A Minibinder for a Legume Bet v I Domain Protein

The starting design is an 89-residue minibinder that lays three helices against its target, a Bet v I/Major latex protein domain-containing protein from Fabaceae.

Target sequence: MEEESKSKWEGKAMVEVVGTGAEVAWAVLEDFCNIHKWISLDTCYQVDGILGQPGLIRYCASTVEEGVGAEKTTTIKWAKEKILAIDPVQRCLTYEVVENNMGFKSYVATLKVLPIEGDGCKIEWGFVSDPVEGWSCQGLKSYVESTLQSMAKKIEFAYSTH

Starting binder sequence: SVSDEDLTPAQLYEQLEDFLEKALFQGQLPKFLPNQVEAYIEIFPDNPEILQVLYDVLEENEEKVANFGDEEAMERVEELKEEIRRRLQ

Folding the sequences together gives this model.
Amino acid sequence: MEEESKSKWEGKAMVEVVGTGAEVAWAVLEDFCNIHKWISLDTCYQVDGILGQPGLIRYCASTVEEGVGAEKTTTIKWAKEKILAIDPVQRCLTYEVVENNMGFKSYVATLKVLPIEGDGCKIEWGFVSDPVEGWSCQGLKSYVESTLQSMAKKIEFAYSTH
Amino acid sequence: SVSDEDLTPAQLYEQLEDFLEKALFQGQLPKFLPNQVEAYIEIFPDNPEILQVLYDVLEENEEKVANFGDEEAMERVEELKEEIRRRLQ
Repeated sequence: MEEESKSKWEGKAMVEVVGTGAEVAWAVLEDFCNIHKWISLDTCYQVDGILGQPGLIRYCASTVEEGVGAEKTTTIKWAKEKILAIDPVQRCLTYEVVENNMGFKSYVATLKVLPIEGDGCKIEWGFVSDPVEGWSCQGLKSYVESTLQSMAKKIEFAYSTH
Repeated sequence: SVSDEDLTPAQLYEQLEDFLEKALFQGQLPKFLPNQVEAYIEIFPDNPEILQVLYDVLEENEEKVANFGDEEAMERVEELKEEIRRRLQ
């Protein structure tokens, strides 16, 4: 197996949220321990730290029940994620994965909410990660892209006036 | 289960969308997408509305599967799309 020259996986995705100002999208991301309301996770809650401050840790879990009928198999994957930096003026949040059962060794994400002219905003999600067993870099990019699209649709649905 | 056999097309689509987003979070979309579609084809082999939902879900997610670099999974996705197309004809 060829080990990349200690290189990290890097990816970035951006989505436009239509009809919702940057302050609303930021409130979604800033409410760190309630992110499951906006993405497909079963569980999210605070496990340590102080709300809105570096050192806050959330537990996130996803449950997949594979199969139909009587023969279903359940797989649970979880991660604890710690805020490294949060800046409500710049609307930027950085976190890392700490404990997890998903094979993450080093993963840091930066979320930004950017204003646009007119009615809407953009959410940017960038990451830097060591290679993760069972994933690929492009696969992780796909997760980030898909999650942003789903989040944007949910925000638009919740706050759309038209 | 009995509840699986009573799904409407809209209910199936919503359940699959949620299932696949969770599978993607786990890094397992290439495995779970074709497995789950195949299982639903066995339940609804001749229901055209359900089969169309399964086809649409495969189409919506095939690029994400391809991004994992899993050739075997992509072959399964293509085979399932073709099988569904035959059943709809």

Every structure and every gain or loss of binding described here is computed, not measured.

On the binder's first helix, Phe25 sits among target Leu41, Ser62, Met102 and Tyr143, flanked by polar contacts from binder Glu21, Lys22 and Gln26. The second helix follows a target strand into the loop carrying Val68. The third brings binder Lys64, Asn67 and Phe68 to the target stretch from Trp135 to Ser146. Each step alters the best design so far, the incumbent, and only an improvement replaces it.

Step 1 is F68N, which our model suggests hinders recognition of the target. Binder Phe68 rests against target Trp135 and Gly139, whereas asparagine only grazes this patch, and neighbouring binder Asn67 loses its backbone hydrogen bond to Gly139. A small polar amide is probably a poor substitute for the ring's broad nonpolar face. Phe68 stays.

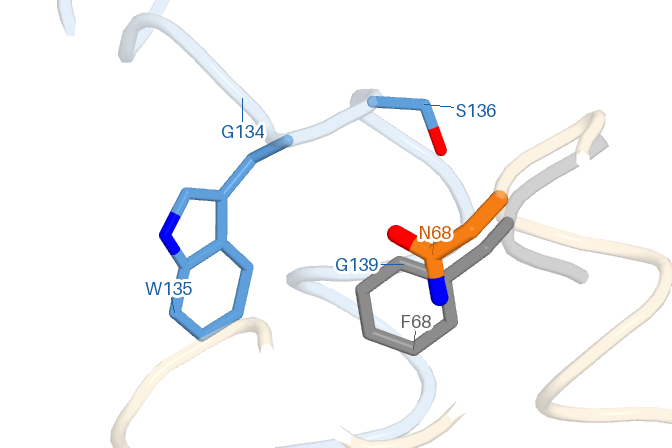
F68N, with the old side chain in gray, the new one in orange, and target Gly134, Trp135, Ser136 and Gly139 in blue. Dashes in these pictures mark polar contacts in a single prediction; the description keeps to bonds found in a majority of the models.

In step 2, I43L leaves the design a stronger predicted binder. Both side chains reach from the second helix to target Val68, so the contacts alone do not explain the gain. Leucine branches farther from the backbone and generally suits a helix better, which may contribute. The I43L variant becomes the incumbent.

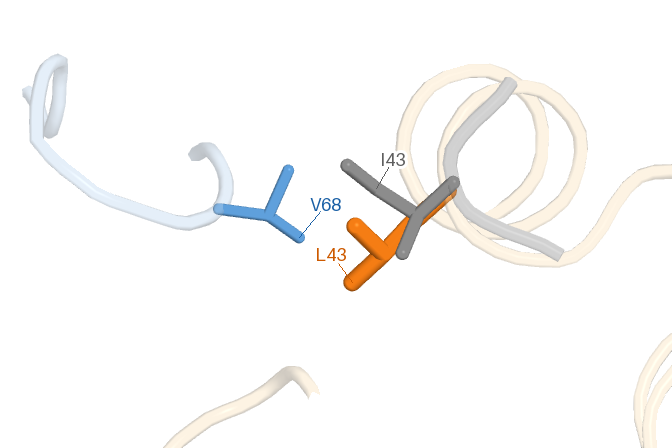
I43L beside target Val68.

Step 3 sets A23V with N67D against the incumbent, and predicted binding is judged worse. Binder Val23 makes fuller contact with target Val64 than alanine does, while binder Asp67 preserves the asparagine's contacts with target Ser136, Gln138, Gly139 and Ser142. Nothing here reveals the cost. A charge brought into the interface or a β-branched residue in the first helix could be responsible, and neither change is kept.

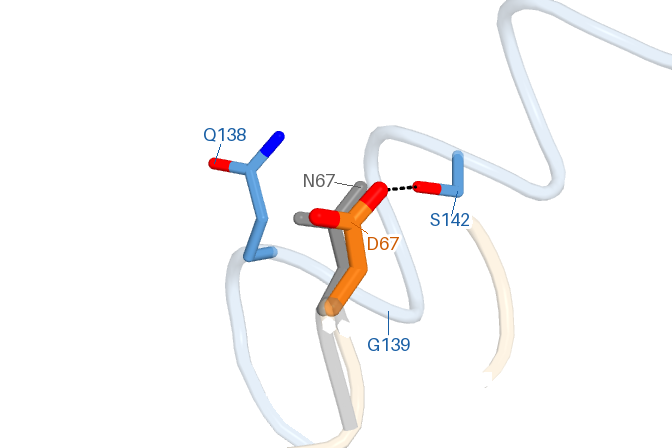
N67D with target Gln138, Gly139 and Ser142.

Step 4 is D4Y, and the model suggests that it weakens recognition. In the binder's N-terminal loop, Asp4 touches target Val68, hydrogen-bonds to the backbone of Gly69 and forms a salt bridge with Lys72. Tyrosine keeps the first two interactions and also lies against Gly69, but it has no charge to pair with the lysine. The added surface apparently fails to compensate, so Asp4 remains.

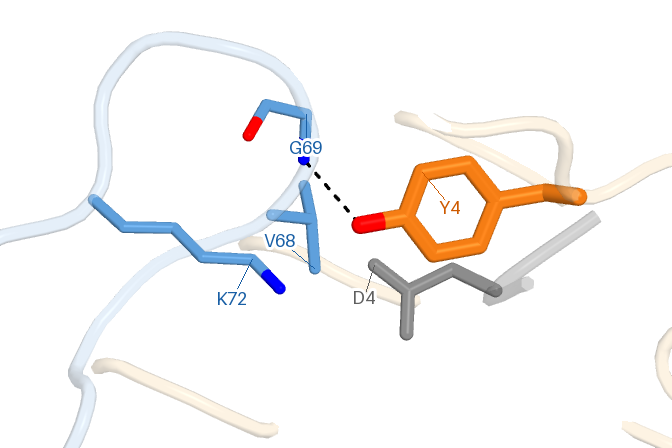
D4Y near target Val68, Gly69 and Lys72.

In step 5, F19Y is predicted to leave a weaker binder. Phe19, on the binder's first helix, lies across target Val64 and Glu66, while tyrosine retains only Val64. The extra hydroxyl may shift the ring or be awkward to solvate. The change is dropped.

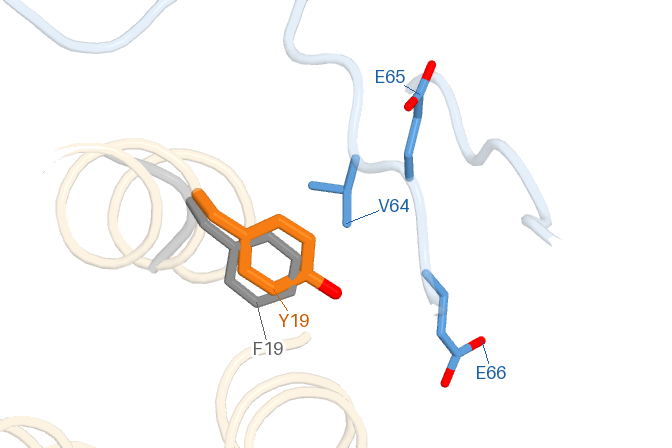
F19Y against target Val64, Glu65 and Glu66.

Step 6 combines F19L and E42R, and binding is computed to be far worse than the incumbent's. The variant cannot be placed reliably on the target, so its contacts are unknown. Leucine may cover target Val64 and Glu66 less well than the ring does. Binder Glu42 has no consistent target contact, but reversing its charge could also matter. Both changes are discarded.

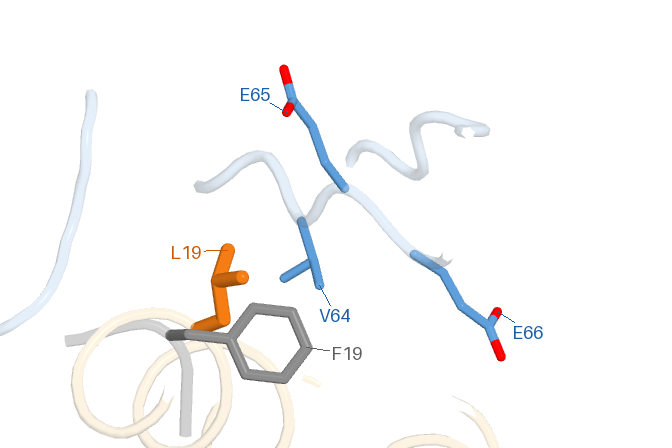
F19L with target Val64, Glu65 and Glu66.

Step 7 is Q15K, which our model suggests enhances recognition. Gln15, on the binder's first helix, makes no lasting contact with the target, and the new lysine lies near target Lys72. Like charges would ordinarily repel, so the contacts do not account for this result. Lys15 joins Leu43 in the incumbent.

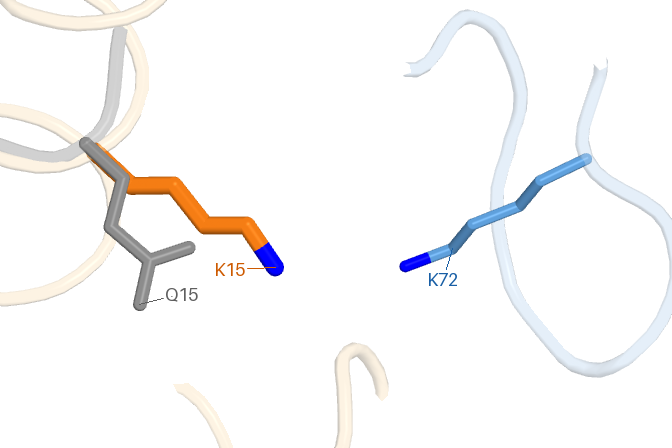
Q15K near target Lys72.

In step 8, Q26N leaves a far weaker binder in the prediction. Binder Gln26 hydrogen-bonds to the backbones of target Ser62 and Thr75 and to the Ser62 side chain, while lying against Val64 and Lys77. Asparagine keeps only the Lys77 contact. Binder Lys22 and Lys64 also lose hydrogen bonds, to target Ser62 and Ser146 respectively. The same amide on a stalk one methylene shorter seems unable to reach its partners on the target strands, and Gln26 is retained.

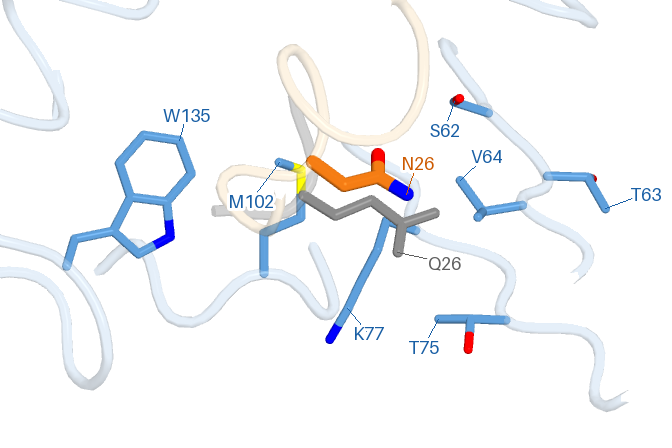
Q26N among target residues including Ser62, Val64, Thr75 and Lys77.

Step 9 compares L43W with the incumbent, and its modelled binding is judged worse. Tryptophan touches target Gly69 as well as Val68, but binder Ala39 loses contact with Val68, and binder Phe25 and Lys64 draw away from target Lys77 and Ser142. The bulky indole may gain its local surface by unsettling the wider fit. Leu43 stays.

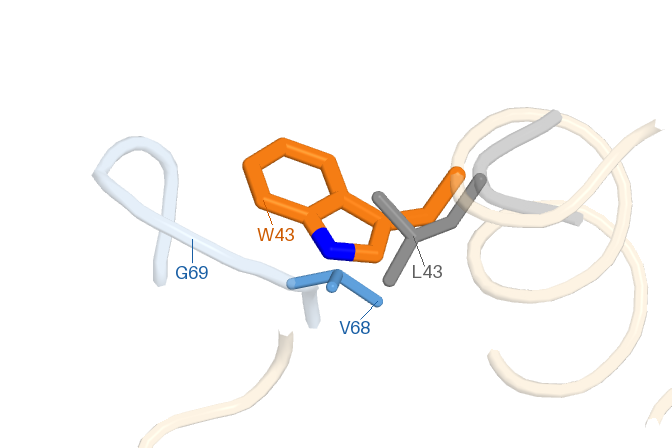
L43W beside target Val68 and Gly69.

Step 10 pairs K22R with V57I, and the model suggests that together they hinder recognition. Binder Arg22 keeps the salt bridge to target Asp42 and the backbone hydrogen bond to Ser62, but trades lysine's close fit against Ser40 and Asp42 for contacts with Thr63. Binder Glu21 and Gln26 each lose a hydrogen bond. Position 57, on the third helix, has no regular target contact in either form. Arginine may disturb the surrounding polar network, although its effect is not isolated. The pair is set aside.

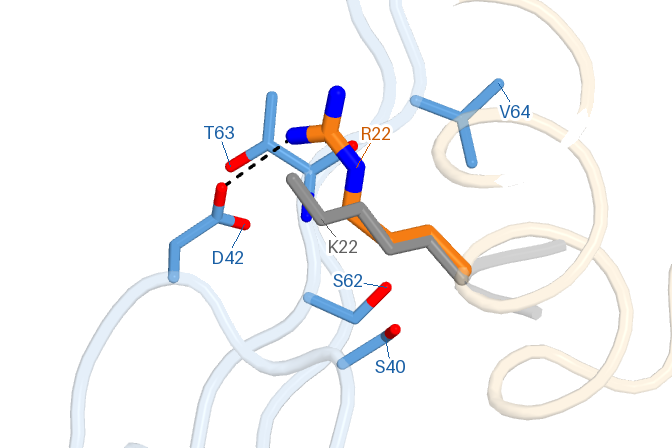
K22R with target Ser40, Asp42, Ser62, Thr63 and Val64.

In step 11, K64N and F68L are predicted to leave a far weaker binder. In the incumbent, Lys64 touches target Ser142 and hydrogen-bonds to Ser146, while Phe68 covers target Trp135 and Gly139. The variant yields no trustworthy arrangement of the complex. Shrinking both side chains plausibly loosens the third helix's hold, though their shares cannot be separated. The incumbent stands.

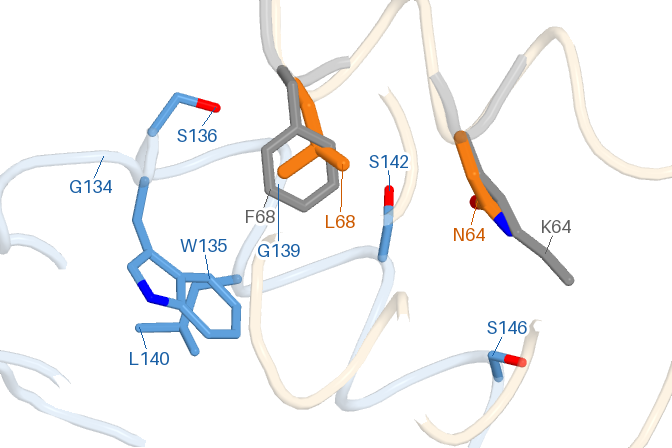
F68L and K64N, laid onto the earlier design's pose, near target Trp135, Gly139, Ser142 and Ser146.

Step 12 tests K22F with F32D, and predicted binding is judged far worse. Again the model cannot settle where the binder sits. One change removes the charge that pairs with target Asp42. The other replaces a second-helix ring lying on target Val64, Glu66 and Thr75 with a carboxylate, which Glu66 could repel. Either might be damaging, and neither is carried forward.

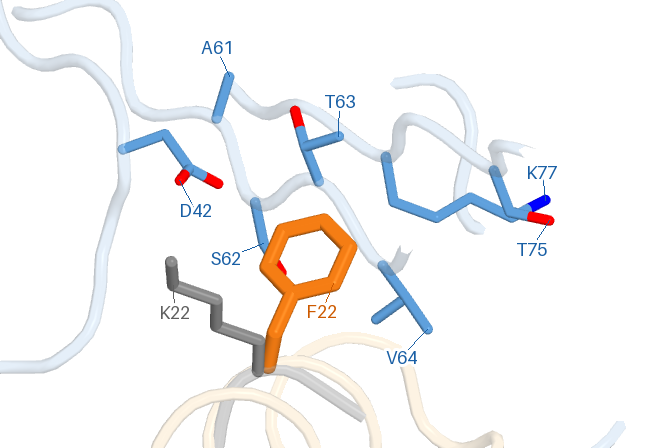
K22F, laid onto the earlier design's pose, with target residues including Asp42, Ser62, Thr63 and Val64.

Step 13 is A39K, which our model suggests has little effect on recognition. Binder Ala39 touches target Val68, whereas lysine finds no stable partner, and binder Asp4 loses its contacts with target Val68, Gly69 and Lys72. The contacts do not explain why these losses are tolerated, and they caution against treating the Asp4 salt bridge as essential. With no gain, Ala39 remains.

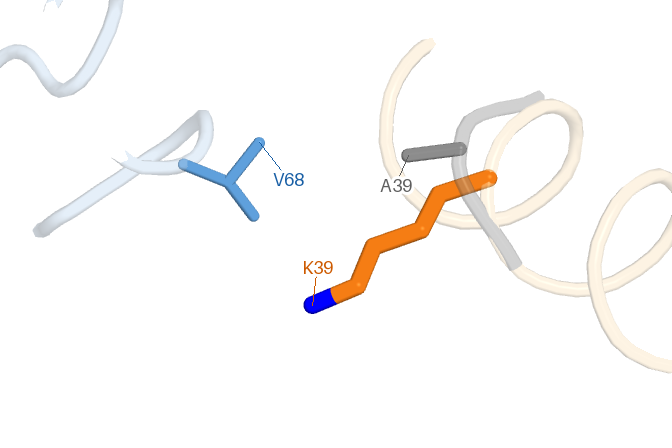
A39K near target Val68.

In step 14, N35S leaves an about equally good predicted binder. Asn35, on the binder's second helix, hydrogen-bonds to target Glu66, which the shorter serine only brushes. That bond may be worth little because water can satisfy both partners. The incumbent is unchanged.

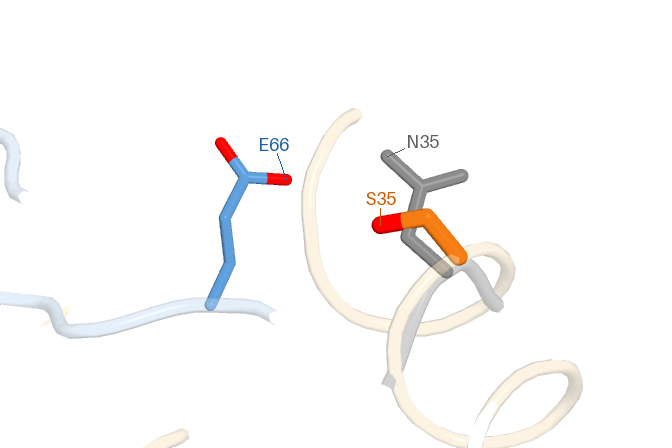
N35S beside target Glu66.

Step 15 sets N67Q against the incumbent, and its computed binding is far worse. Binder Gln67 keeps the contacts with target Gln138, Gly139 and Ser142, but its backbone no longer hydrogen-bonds to Ser136. On the first helix, binder Glu21, Lys22 and Phe25 lose contacts with target Ser150, Ser40 and Lys77 respectively. Accommodating the extra methylene may shift the whole binder. Asn67 stays.

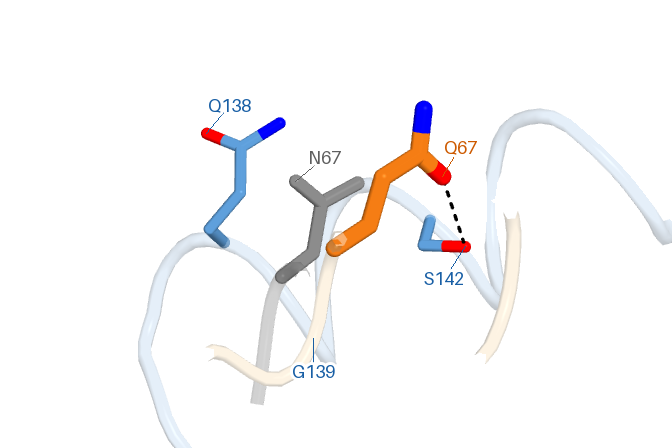
N67Q with target Gln138, Gly139 and Ser142.

Step 16 combines E21P and K22R, and the model suggests that they greatly hinder recognition. Binder Pro21 still touches target Ser40 but loses glutamate's hydrogen bonds to Ser40 and Ser150. Binder Arg22 again pairs with target Asp42 and reaches Thr63, while binder Asn67 loses its hold on target Ser136 and Gln138. Proline lacks a backbone NH and may distort the first helix, which could explain a larger loss than in step 10, though neither change is tested alone. Both are rejected.

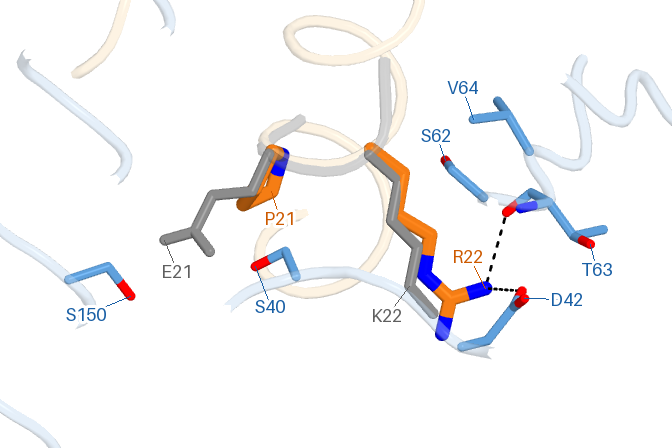
K22R and E21P with target residues including Ser40, Asp42, Ser62, Thr63 and Ser150.

In step 17, L20V and F25H leave a stronger predicted binder. Binder His25 keeps the phenylalanine's contacts with target Leu41, Ser62, Met102 and Tyr143, gives up Lys77, and adds a hydrogen bond to Ser62. Nearby, binder Glu21 exchanges its hydrogen bonds to target Ser40 and Ser150 for one to Ser146. Binder position 20 has no persistent target contact before or after. A ring with a polar edge plausibly suits this partly polar site, but an indirect contribution from valine cannot be excluded. Both changes are kept.

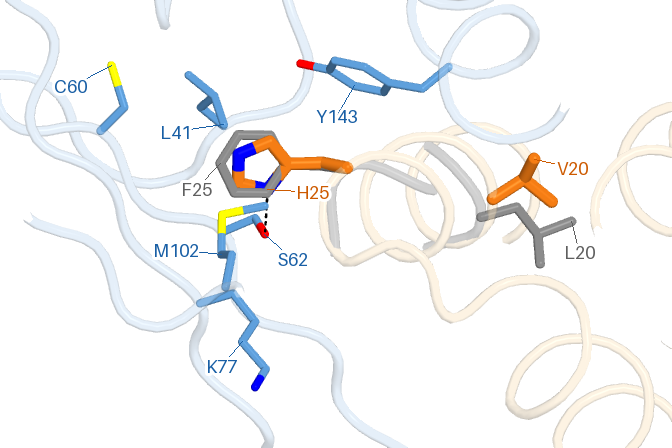
F25H and L20V with target residues including Leu41, Ser62, Met102 and Tyr143.

The best design of the series carries Q15K, L20V, F25H and I43L. It is predicted to bind far better than the starting design, and its interface is modelled with confidence.

Final binder sequence: SVSDEDLTPAQLYEKLEDFVEKALHQGQLPKFLPNQVEAYIELFPDNPEILQVLYDVLEENEEKVANFGDEEAMERVEELKEEIRRRLQ

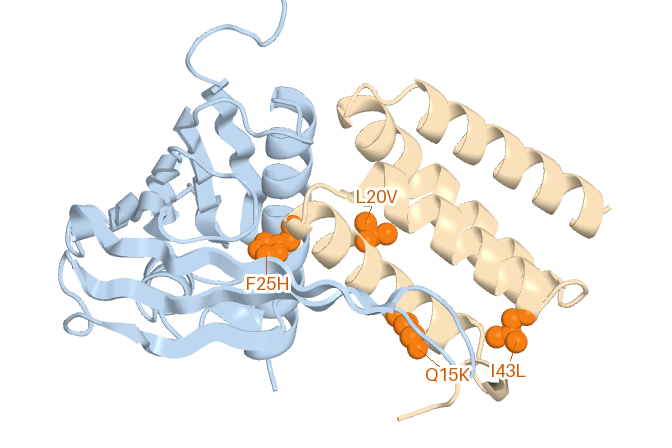
The final complex, with the target in pale blue, the binder in pale orange and side chains that differ from the start as orange spheres.

On the binder's first helix, the predictions favor phenylalanine at 19 against target Val64, lysine at 22 beside target Asp42, and a full-length glutamine at 26 to reach the backbones of target Ser62 and Thr75. Position 25 holds a ring among target Leu41, Met102 and Tyr143, and histidine, tested only alongside Val20, does best. Lysine is also preferred at 15, for reasons the contacts leave open.

The second helix supplies nonpolar surface, with Phe32 on the target strand and Ala39, Tyr40 and Leu43 around target Val68. Leucine is favored over both isoleucine and tryptophan at 43, while positions 35 and 39 tolerate the substitutions tried. In the binder's N-terminal loop, aspartate at 4 is preferred to tyrosine. On the third helix, the predictions favor keeping Lys64, a compact neutral amide at 67, and an aromatic ring at 68 against target Trp135 and Gly139.

They argue against altering the reach of the amides at 26 and 67, adding bulk at 19 or 43, and replacing the rings at 19, 32 or 68 with smaller side chains. Proline at 21 and arginine at 22 are also best avoided, though that evidence, like much of the evidence on ring removal, comes from paired changes. Against this target, predicted binding appears to depend more on side chains of suitable length and shape than on extra contacts.